The target was a GGDEF domain-containing protein from Holdemanella: MTKCFNRRAYDSDMEKLDLNTEWAYISLDLNGLKQANDSLGHSAGDELICAASNCMKFAFASYGKIYRMGGDEFVVWIQNSVSNLDSILQVFDATIHDWHGKYSNSISVSYGVVKSSEKSFDSVQEISKLADERMYQNKKDYYTTSCNDRRR

The starting design was a 67-residue minibinder: QREPTQEEIYEIFEKEFGVTKKQLLENYAKRFGTSSPRSRRIVANHLLNLYKTQPKERIRKFLRELQ

In silico complex, binder last:
Amino acid sequence: MTKCFNRRAYDSDMEKLDLNTEWAYISLDLNGLKQANDSLGHSAGDELICAASNCMKFAFASYGKIYRMGGDEFVVWIQNSVSNLDSILQVFDATIHDWHGKYSNSISVSYGVVKSSEKSFDSVQEISKLADERMYQNKKDYYTTSCNDRRR
Amino acid sequence: QREPTQEEIYEIFEKEFGVTKKQLLENYAKRFGTSSPRSRRIVANHLLNLYKTQPKERIRKFLRELQ
């Protein structure tokens, strides 16, 4: 099973990519890490980071590479089976939803997806910006719905 | 023609790759901490995605690494 790559590996790999191939780019952010650290201690925060990494490896490692960009931020670059991406994401969502840990009962990850089929992209920077915007919108929805929609 | 059911995918993996449902669930639990009843569905869906998308040699590599 492959480990998460770091920011240096991300920079190196992205310089070499052919953007005219079939791919998906996923920006992911671990929700509530600061709150977990502040209220449950650093062991709880470390548990959440490890859990996020493991859930991503479980769901995505057979299809591409997983990069930890720093702190609570990750990128997944999907290189094969992009046509099956919805099923792959359903497994990831279910794995996240089903997780519980020693210090934390649950884990939450916001993410945004960009696919090569959407348009002709000129750069990884353009791709990453769009994926980050989509992830951020989903992250805002997470925090704005927390008081009224806790049925999950 | 049609997608295998949850139980059918475990049978396919046993027949084609020589790994039992028990072995798969134990190896996934060891690697990923999956022990709830819902975990069996998650594992089955993961195996189905692999079966649909990956050549057998890559599935065998995944199964060896899962151990």

The site spanned target helices bearing Phe58, Ser87, Val91, Ala94 and Asp98, and loops bearing Tyr63, Asn80, Ser81 and Asn84. The binder met it mainly with its second and third helices. All structures and binding effects described here were computed, not measured. Below, residues belong to the binder unless marked as the target's.

## Mutant 1: R31K/T53R

Arg31 grazed target Met1, while Thr53 rested against target Tyr63, Ser81 and Asn84. Predicted affinity with R31K/T53R was far lower than at the start. No reliable binding mode emerged, perhaps because arginine was too long for threonine's niche.

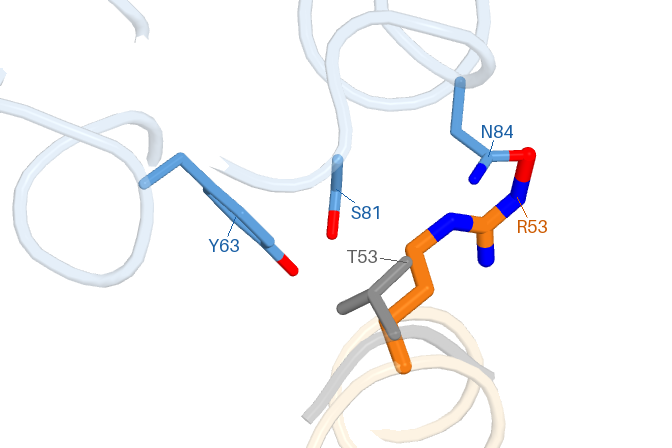
T53R is shown near target Tyr63, Ser81 and Asn84, with the old side chain gray, the new one orange and target residues blue. Each close-up shows one of several predicted models, with close polar atoms joined by dashes; the text goes by what most predictions agree on, which may be fewer bonds.

## Mutant 2: Y28N/I42L/L50K

Tyr28 and Ile42 both leaned on target Phe58, with Ile42 also reaching target Ala94 and Asp98. Leu50 skimmed target Ser62 and Tyr63. Carrying Y28N/I42L/L50K, the design was expected to bind much more weakly. Its placement became uncertain, plausibly through loss of nonpolar surface.

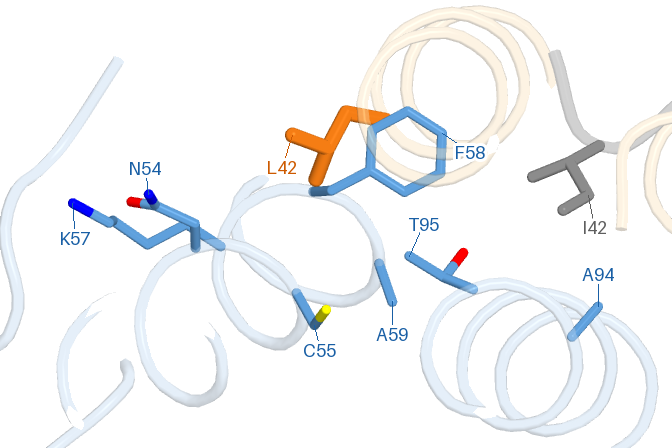
I42L is overlaid on the earlier pose, near target Phe58, Ala94 and Thr95.

## Mutant 3: S39H/Q54N

Ser39 lightly touched target Asp98, and Gln54 hydrogen-bonded to target Asn80 and Ser81. Against the working design, still the starting sequence, S39H/Q54N was predicted to make a far poorer binder. No dependable complex formed; asparagine may have fallen short of the loop, or histidine crowded its neighbours.

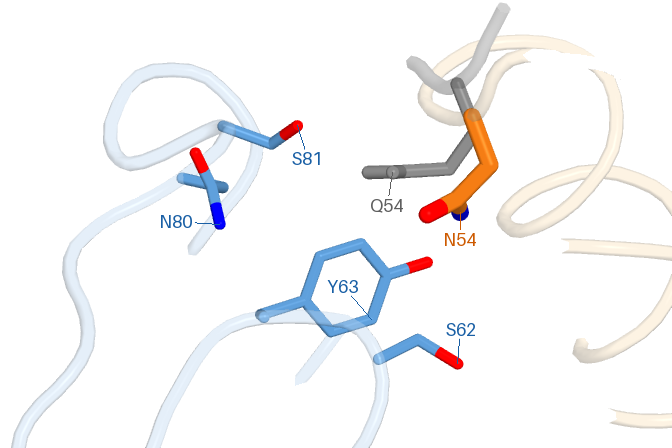
Q54N appears with target Tyr63, Asn80 and Ser81.

## Mutant 4: I42Q/N49E

In helix 3, Ile42 lay against target Phe58, Ala94 and Asp98, and Asn49 hydrogen-bonded to the backbone of target Ser87. The computed verdict on I42Q/N49E was a large loss of affinity. The pose was unresolved. Possibly glutamine was too polar for the patch, or glutamate failed because it cannot donate a side-chain hydrogen bond.

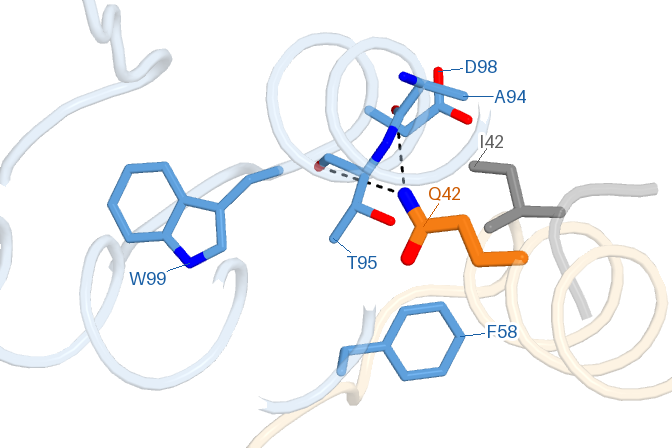
I42Q is drawn beside target Phe58, Ala94 and Asp98.

## Mutant 5: R40E

Arg40, in helix 3, had no lasting contact with the target. Modelled affinity with R40E was higher, and this mutant became the working design. Glu40 made no steady contact either, so contacts did not explain the gain. An acid near the helix's amino end may have stabilized it, complementing the helix dipole and easing repulsion around Arg38 and Arg41.

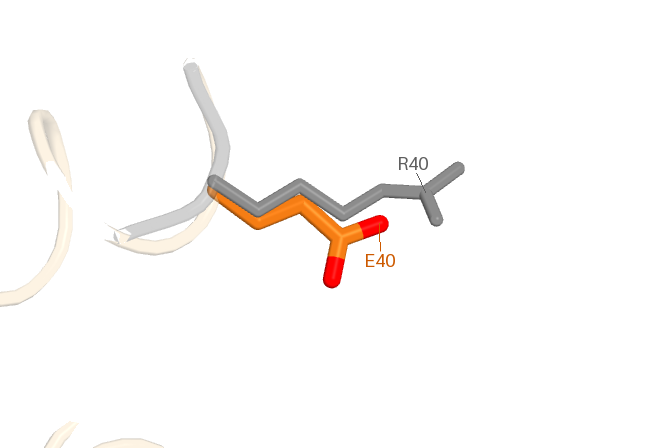
R40E is shown with no target residue close enough to draw.

## Mutant 6: I42F/H46Y/T53L

Ile42 and His46 shared target Phe58, with His46 hydrogen-bonding to its backbone and also touching target Val91. Thr53 met target Ser81 and Asn84. With I42F/H46Y/T53L, binding was expected to be far weaker. The binder found no convincing position, suggesting too little room for the larger side chains.

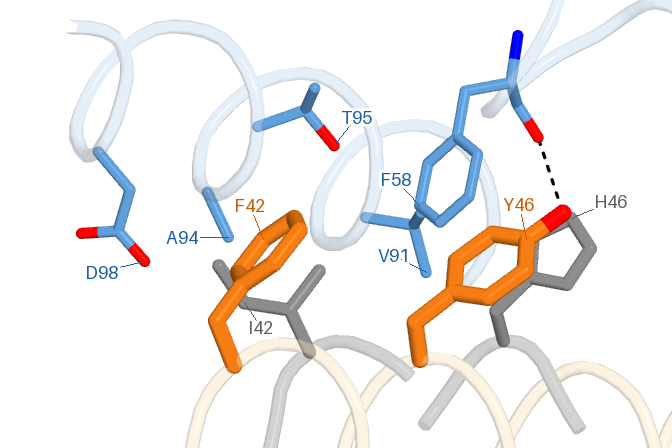
I42F and H46Y appear with target Phe58, Val91 and Ala94.

## Mutant 7: F32K/I42Y/H46Y

Phe32, Ile42 and His46 all pressed against target Phe58. Relative to the working design, F32K/I42Y/H46Y was predicted to leave a much poorer binder. No trustworthy pose remained. A charge and two bulky rings may have disrupted the packing around that phenylalanine, though their effects were not separable.

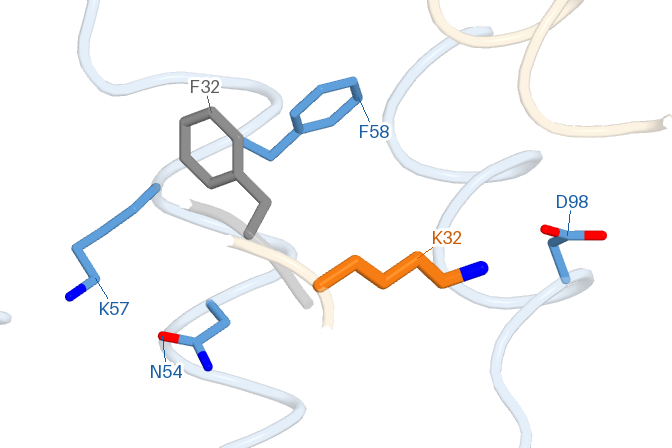
F32K is superimposed on the earlier pose, near target Asn54, Lys57 and Phe58.

## Mutant 8: N49T/K52F

Asn49 and Lys52 both hydrogen-bonded to target Asn84, and Asn49 also engaged target Ser87. The prediction for N49T/K52F was a steep drop in affinity. The complex was poorly defined. Phenylalanine could not replace lysine's hydrogen bond, and branched threonine may have suited the helix badly.

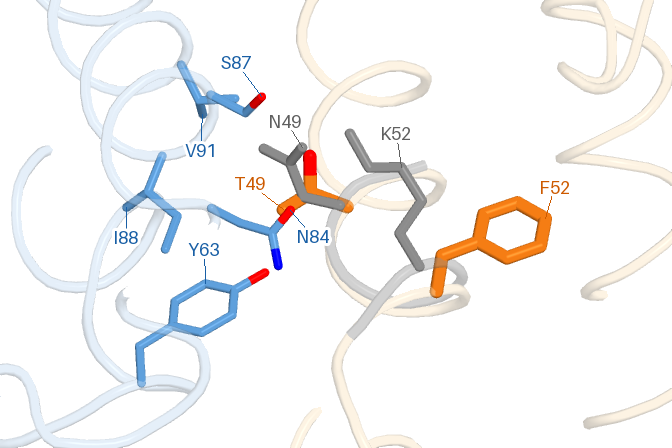
N49T and K52F are shown with target Tyr63, Asn84 and Ser87.

## Mutant 9: T5S/F32L/R38A

Thr5 lay in a loop without steady target contact, Phe32 touched target Phe58, and Arg38 lay against target Asp98. Computed affinity with T5S/F32L/R38A was similar, so the working design was kept.

Leu32 contacted target Cys55, Phe58 and Thr95 and made a backbone hydrogen bond to target Trp99, while Thr34 and Ser35 bonded to target His100. However, Ala38 and Ser36 no longer held target Asp98, Ile42 left target Phe58, and Gln54 lost target Ser81. Gains and losses apparently cancelled.

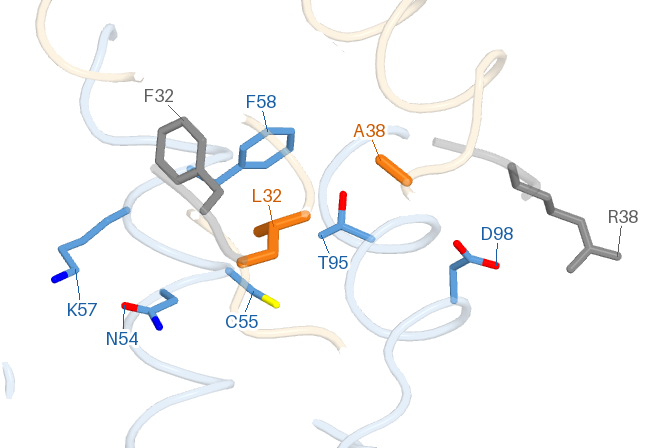
F32L and R38A appear with target Cys55, Phe58, Thr95 and Asp98.

## Mutant 10: R38H/N45Y/L50N

Arg38 contacted target Asp98, whereas Asn45 only brushed target Val91, as Leu50 did target Ser62 and Tyr63. Carrying R38H/N45Y/L50N, the binder was expected to be much weaker. It could not be placed reliably, hinting that even lightly engaged positions had limits on size or polarity.

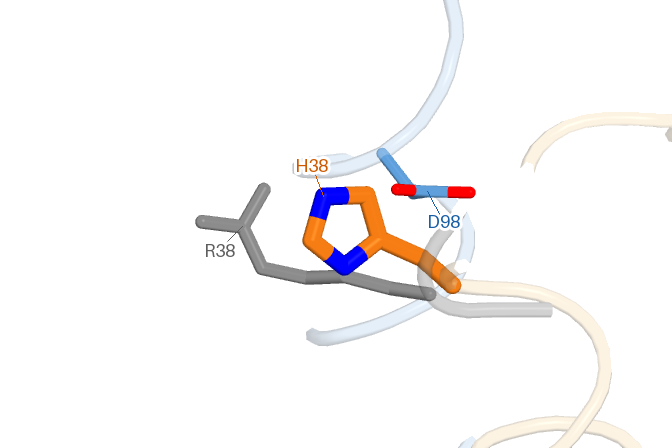
R38H is laid onto the earlier pose beside target Asp98.

## Mutant 11: S36D/R38I

Ser36, in the loop before helix 3, hydrogen-bonded to target Asp98, which Arg38 also touched. Against the working design, S36D/R38I was predicted to give a poorer binder. Asp36 merely grazed target His100, and Ile38 had no stable partner. Adding an acid and removing a base near the target's aspartate was probably unfavorable.

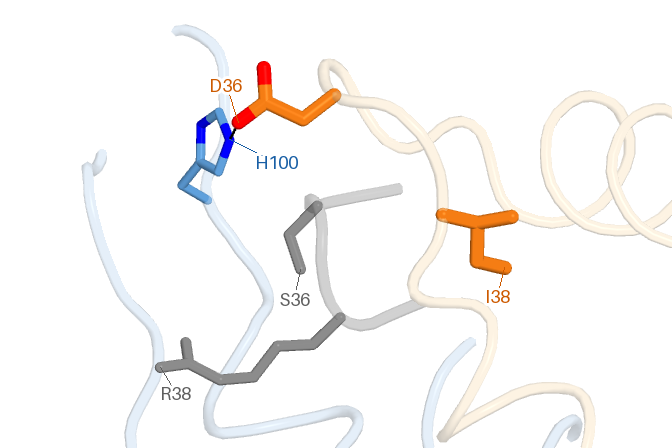
S36D and R38I are shown near target His100, with the old binder laid onto the new pose.

## Mutant 12: N49S/Q54G

Asn49 hydrogen-bonded to target Asn84 and Ser87, and Gln54 to target Asn80 and Ser81. The modelled result of N49S/Q54G was a large loss of affinity. No clear binding mode survived. Shortening both residues may have released this polar end of the interface, with glycine also loosening the loop.

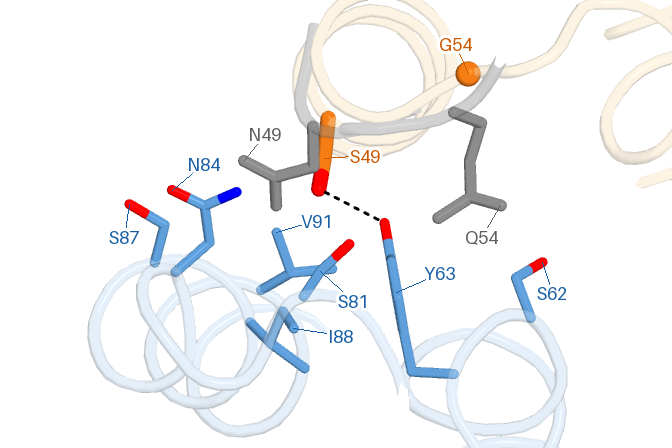
N49S and Q54G are drawn with target Ser81, Asn84 and Ser87.

## Mutant 13: L50Y

Leu50, in helix 3, made only glancing contact with target Ser62 and Tyr63. Predicted affinity with L50Y was far lower. Yet Tyr50 both touched and hydrogen-bonded to target Ser62, so the contacts did not account for the loss. Accommodating the larger ring may have cost more than the new bond returned.

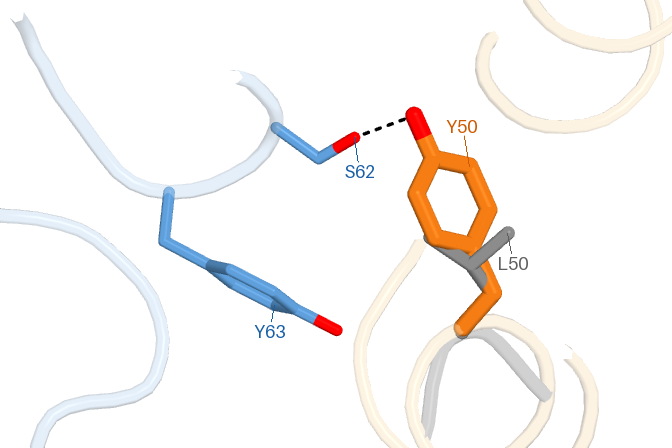
L50Y appears beside target Ser62 and Tyr63.

## Mutant 14: F32Q/R38T/Q54H

Phe32 met target Phe58, Arg38 met target Asp98, and Gln54 bonded to target Asn80 and Ser81. With F32Q/R38T/Q54H, the design was expected to bind far more weakly.

Gln32 stayed on target Phe58, and His54 turned to target Ser62 and Tyr63, but Thr38 and Ser36 both lacked their hold on target Asp98. That loss, or a polar amide against an aromatic ring, could have been responsible.

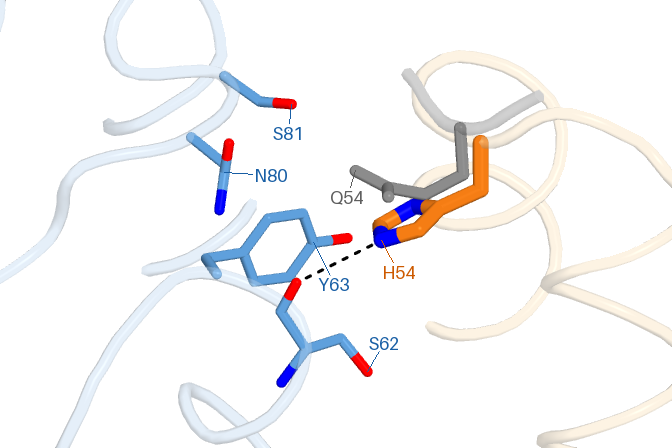
Q54H is shown with target Ser62, Tyr63, Asn80 and Ser81.

## Mutant 15: F32I/N49S/Q54H

Phe32 rested on target Phe58, Asn49 bonded to target Asn84 and Ser87, and Gln54 to target Asn80 and Ser81. F32I/N49S/Q54H was predicted to make a better binder, and all three mutations joined R40E in the working design.

Ile32 reached target Asn54, Cys55, Phe58 and Thr95, with a backbone hydrogen bond to target Trp99. Ser49 bonded to target Tyr63, and His54 to the backbone of target Ser62. Broader nonpolar packing at position 32 was a plausible contributor, although no mutation was tested alone.

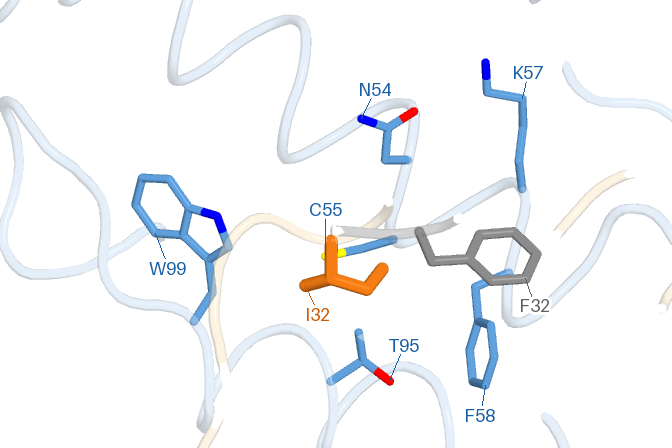
F32I appears among target Asn54, Cys55, Phe58, Thr95 and Trp99.

## Mutant 16: I32F

Ile32 now sat among target Asn54, Cys55, Phe58 and Thr95, and I32F restored the original ring. The computed verdict was a large loss of affinity. No credible pose was found. With Ser49 and His54 present, isoleucine evidently mattered, perhaps because this arrangement left too little room for phenylalanine.

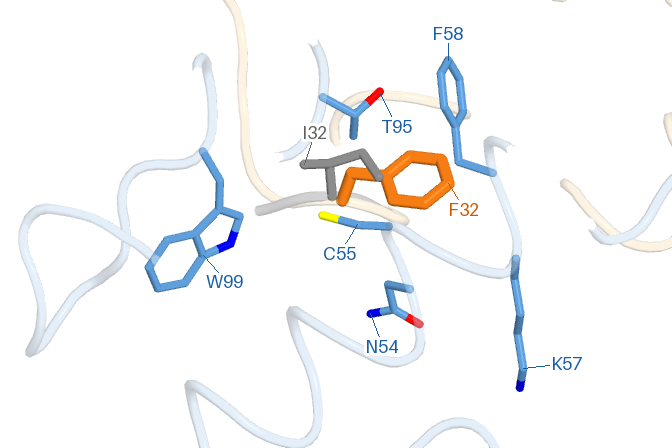
I32F is drawn with target Cys55, Phe58, Thr95 and Trp99.

## Mutant 17: T34G/H54Q/L66F

Loop residue Thr34 touched target Trp99, His54 engaged target Ser62 and Tyr63, and Leu66 in helix 4 met target Phe58. Modelled affinity with T34G/H54Q/L66F was higher, and this mutant became the working design.

Gln54 recovered its bonds to target Asn80 and Ser81, Phe66 lay against target Phe58, and Gly34 only skimmed target Asp98 and His100. Tyr28 gained a hydrogen bond to target Asp98 as Ser36 lost one, and Ile32 shifted its packing from target Phe58 to Trp99. A more flexible loop and an added ring may together have reseated the binder.

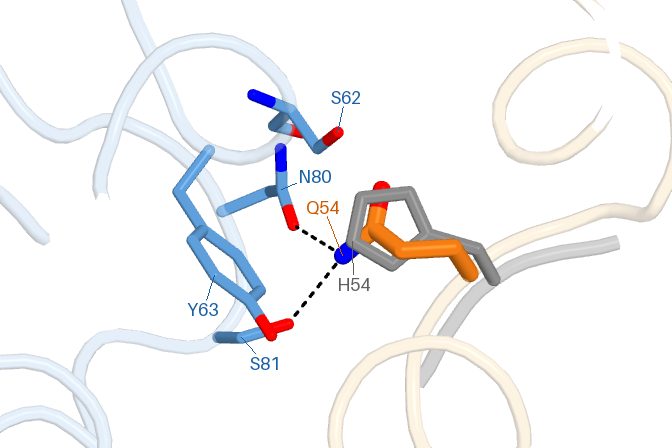
H54Q appears beside target Tyr63, Asn80 and Ser81.

## Mutant 18: I32F/S49N

Ile32 contacted target Asn54, Cys55, Thr95 and Trp99, while Ser49 scarcely reached target Tyr63. Carrying I32F/S49N, the binder was expected to be stronger, and both mutations were kept.

Phe32 retained those contacts and added target Phe58. Asn49 hydrogen-bonded to target Ser87 and, through its backbone, to target Tyr63, which Thr53 now bonded to as well. The contrast with mutant 16 suggested that the ring's value depended on its context, whether Asn49, the mutations of mutant 17, or both.

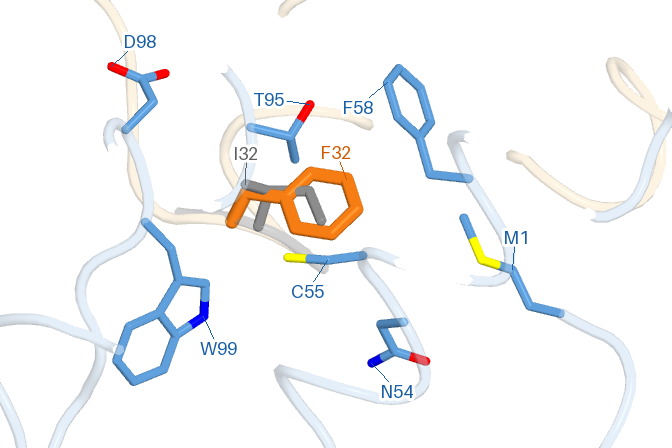
I32F is shown among target Asn54, Cys55, Phe58, Thr95 and Trp99.

## Mutant 19: Y28R/R38E/L50V

Tyr28 touched target Phe58 and hydrogen-bonded to target Asp98, which Arg38 also contacted. Leu50 rested on target Tyr63. The prediction for Y28R/R38E/L50V was a large fall in affinity, and the working design stood.

Arg28 formed a salt bridge with target Asp98 but lacked tyrosine's packing, while Glu38 and Val50 hardly reached their partners. Lost packing and an acid near target Asp98 probably outweighed the new ion pair.

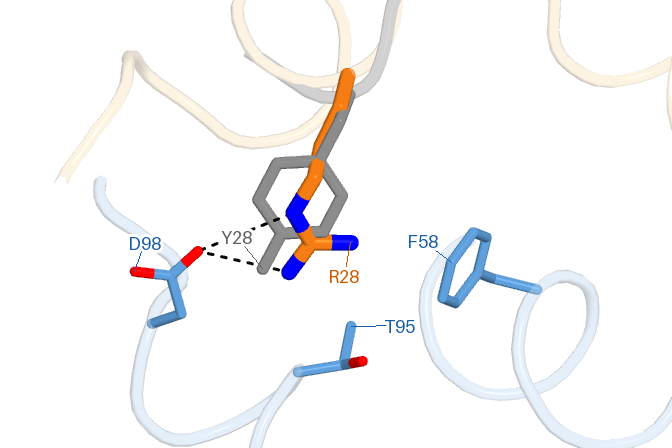
Y28R is drawn with target Phe58, Thr95 and Asp98.

## The resulting design

The best design overall was mutant 18: QREPTQEEIYEIFEKEFGVTKKQLLENYAKRFGGSSPRSERIVANHLLNLYKTQPKERIRKFLREFQ

It was predicted to bind far better than the start, with a confidently modelled interface. Because positions 32, 49 and 54 had returned to their original residues, it differed only by T34G/R40E/L66F, of which only R40E was tested alone.

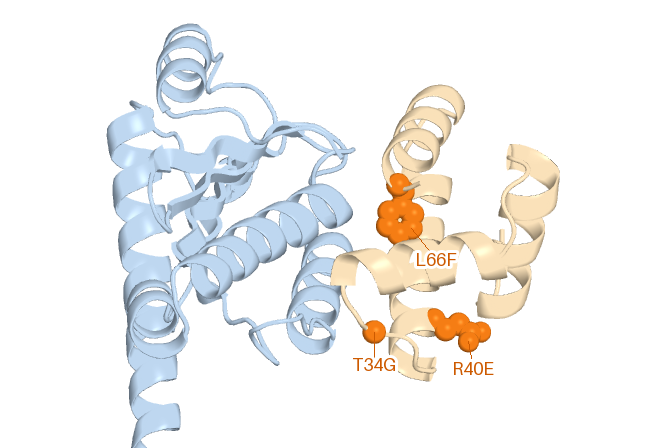
The final complex is shown with the target pale blue, the binder pale orange and the side chains that differ from the start as orange spheres.

On this target, the predictions favored a largely aromatic cluster around target Phe58, supplied by Tyr28, Phe32, His46, Phe62 and Phe66, with compact Ile42 alongside on target Ala94 and Asp98. Position 32 did best with a hydrophobic side chain whose preferred shape depended on the rest of the binder. Target Asp98 was best served by hydrogen-bond donors and a positive neighbour, here Tyr28, Ser39 and Arg38.

Toward target Tyr63, Asn80, Ser81 and Ser87, the favored set was the amides Asn49 and Gln54, a small polar Thr53, and Leu50. Off the interface, glutamate was preferred to arginine at position 40.

The predictions argued against tyrosine at position 50. Less directly, since these changes came in combinations, they also disfavored bulkier residues at 42, 46 and 53, polar ones at 32 and 42, loss of the ring at 28, and acids near target Asp98.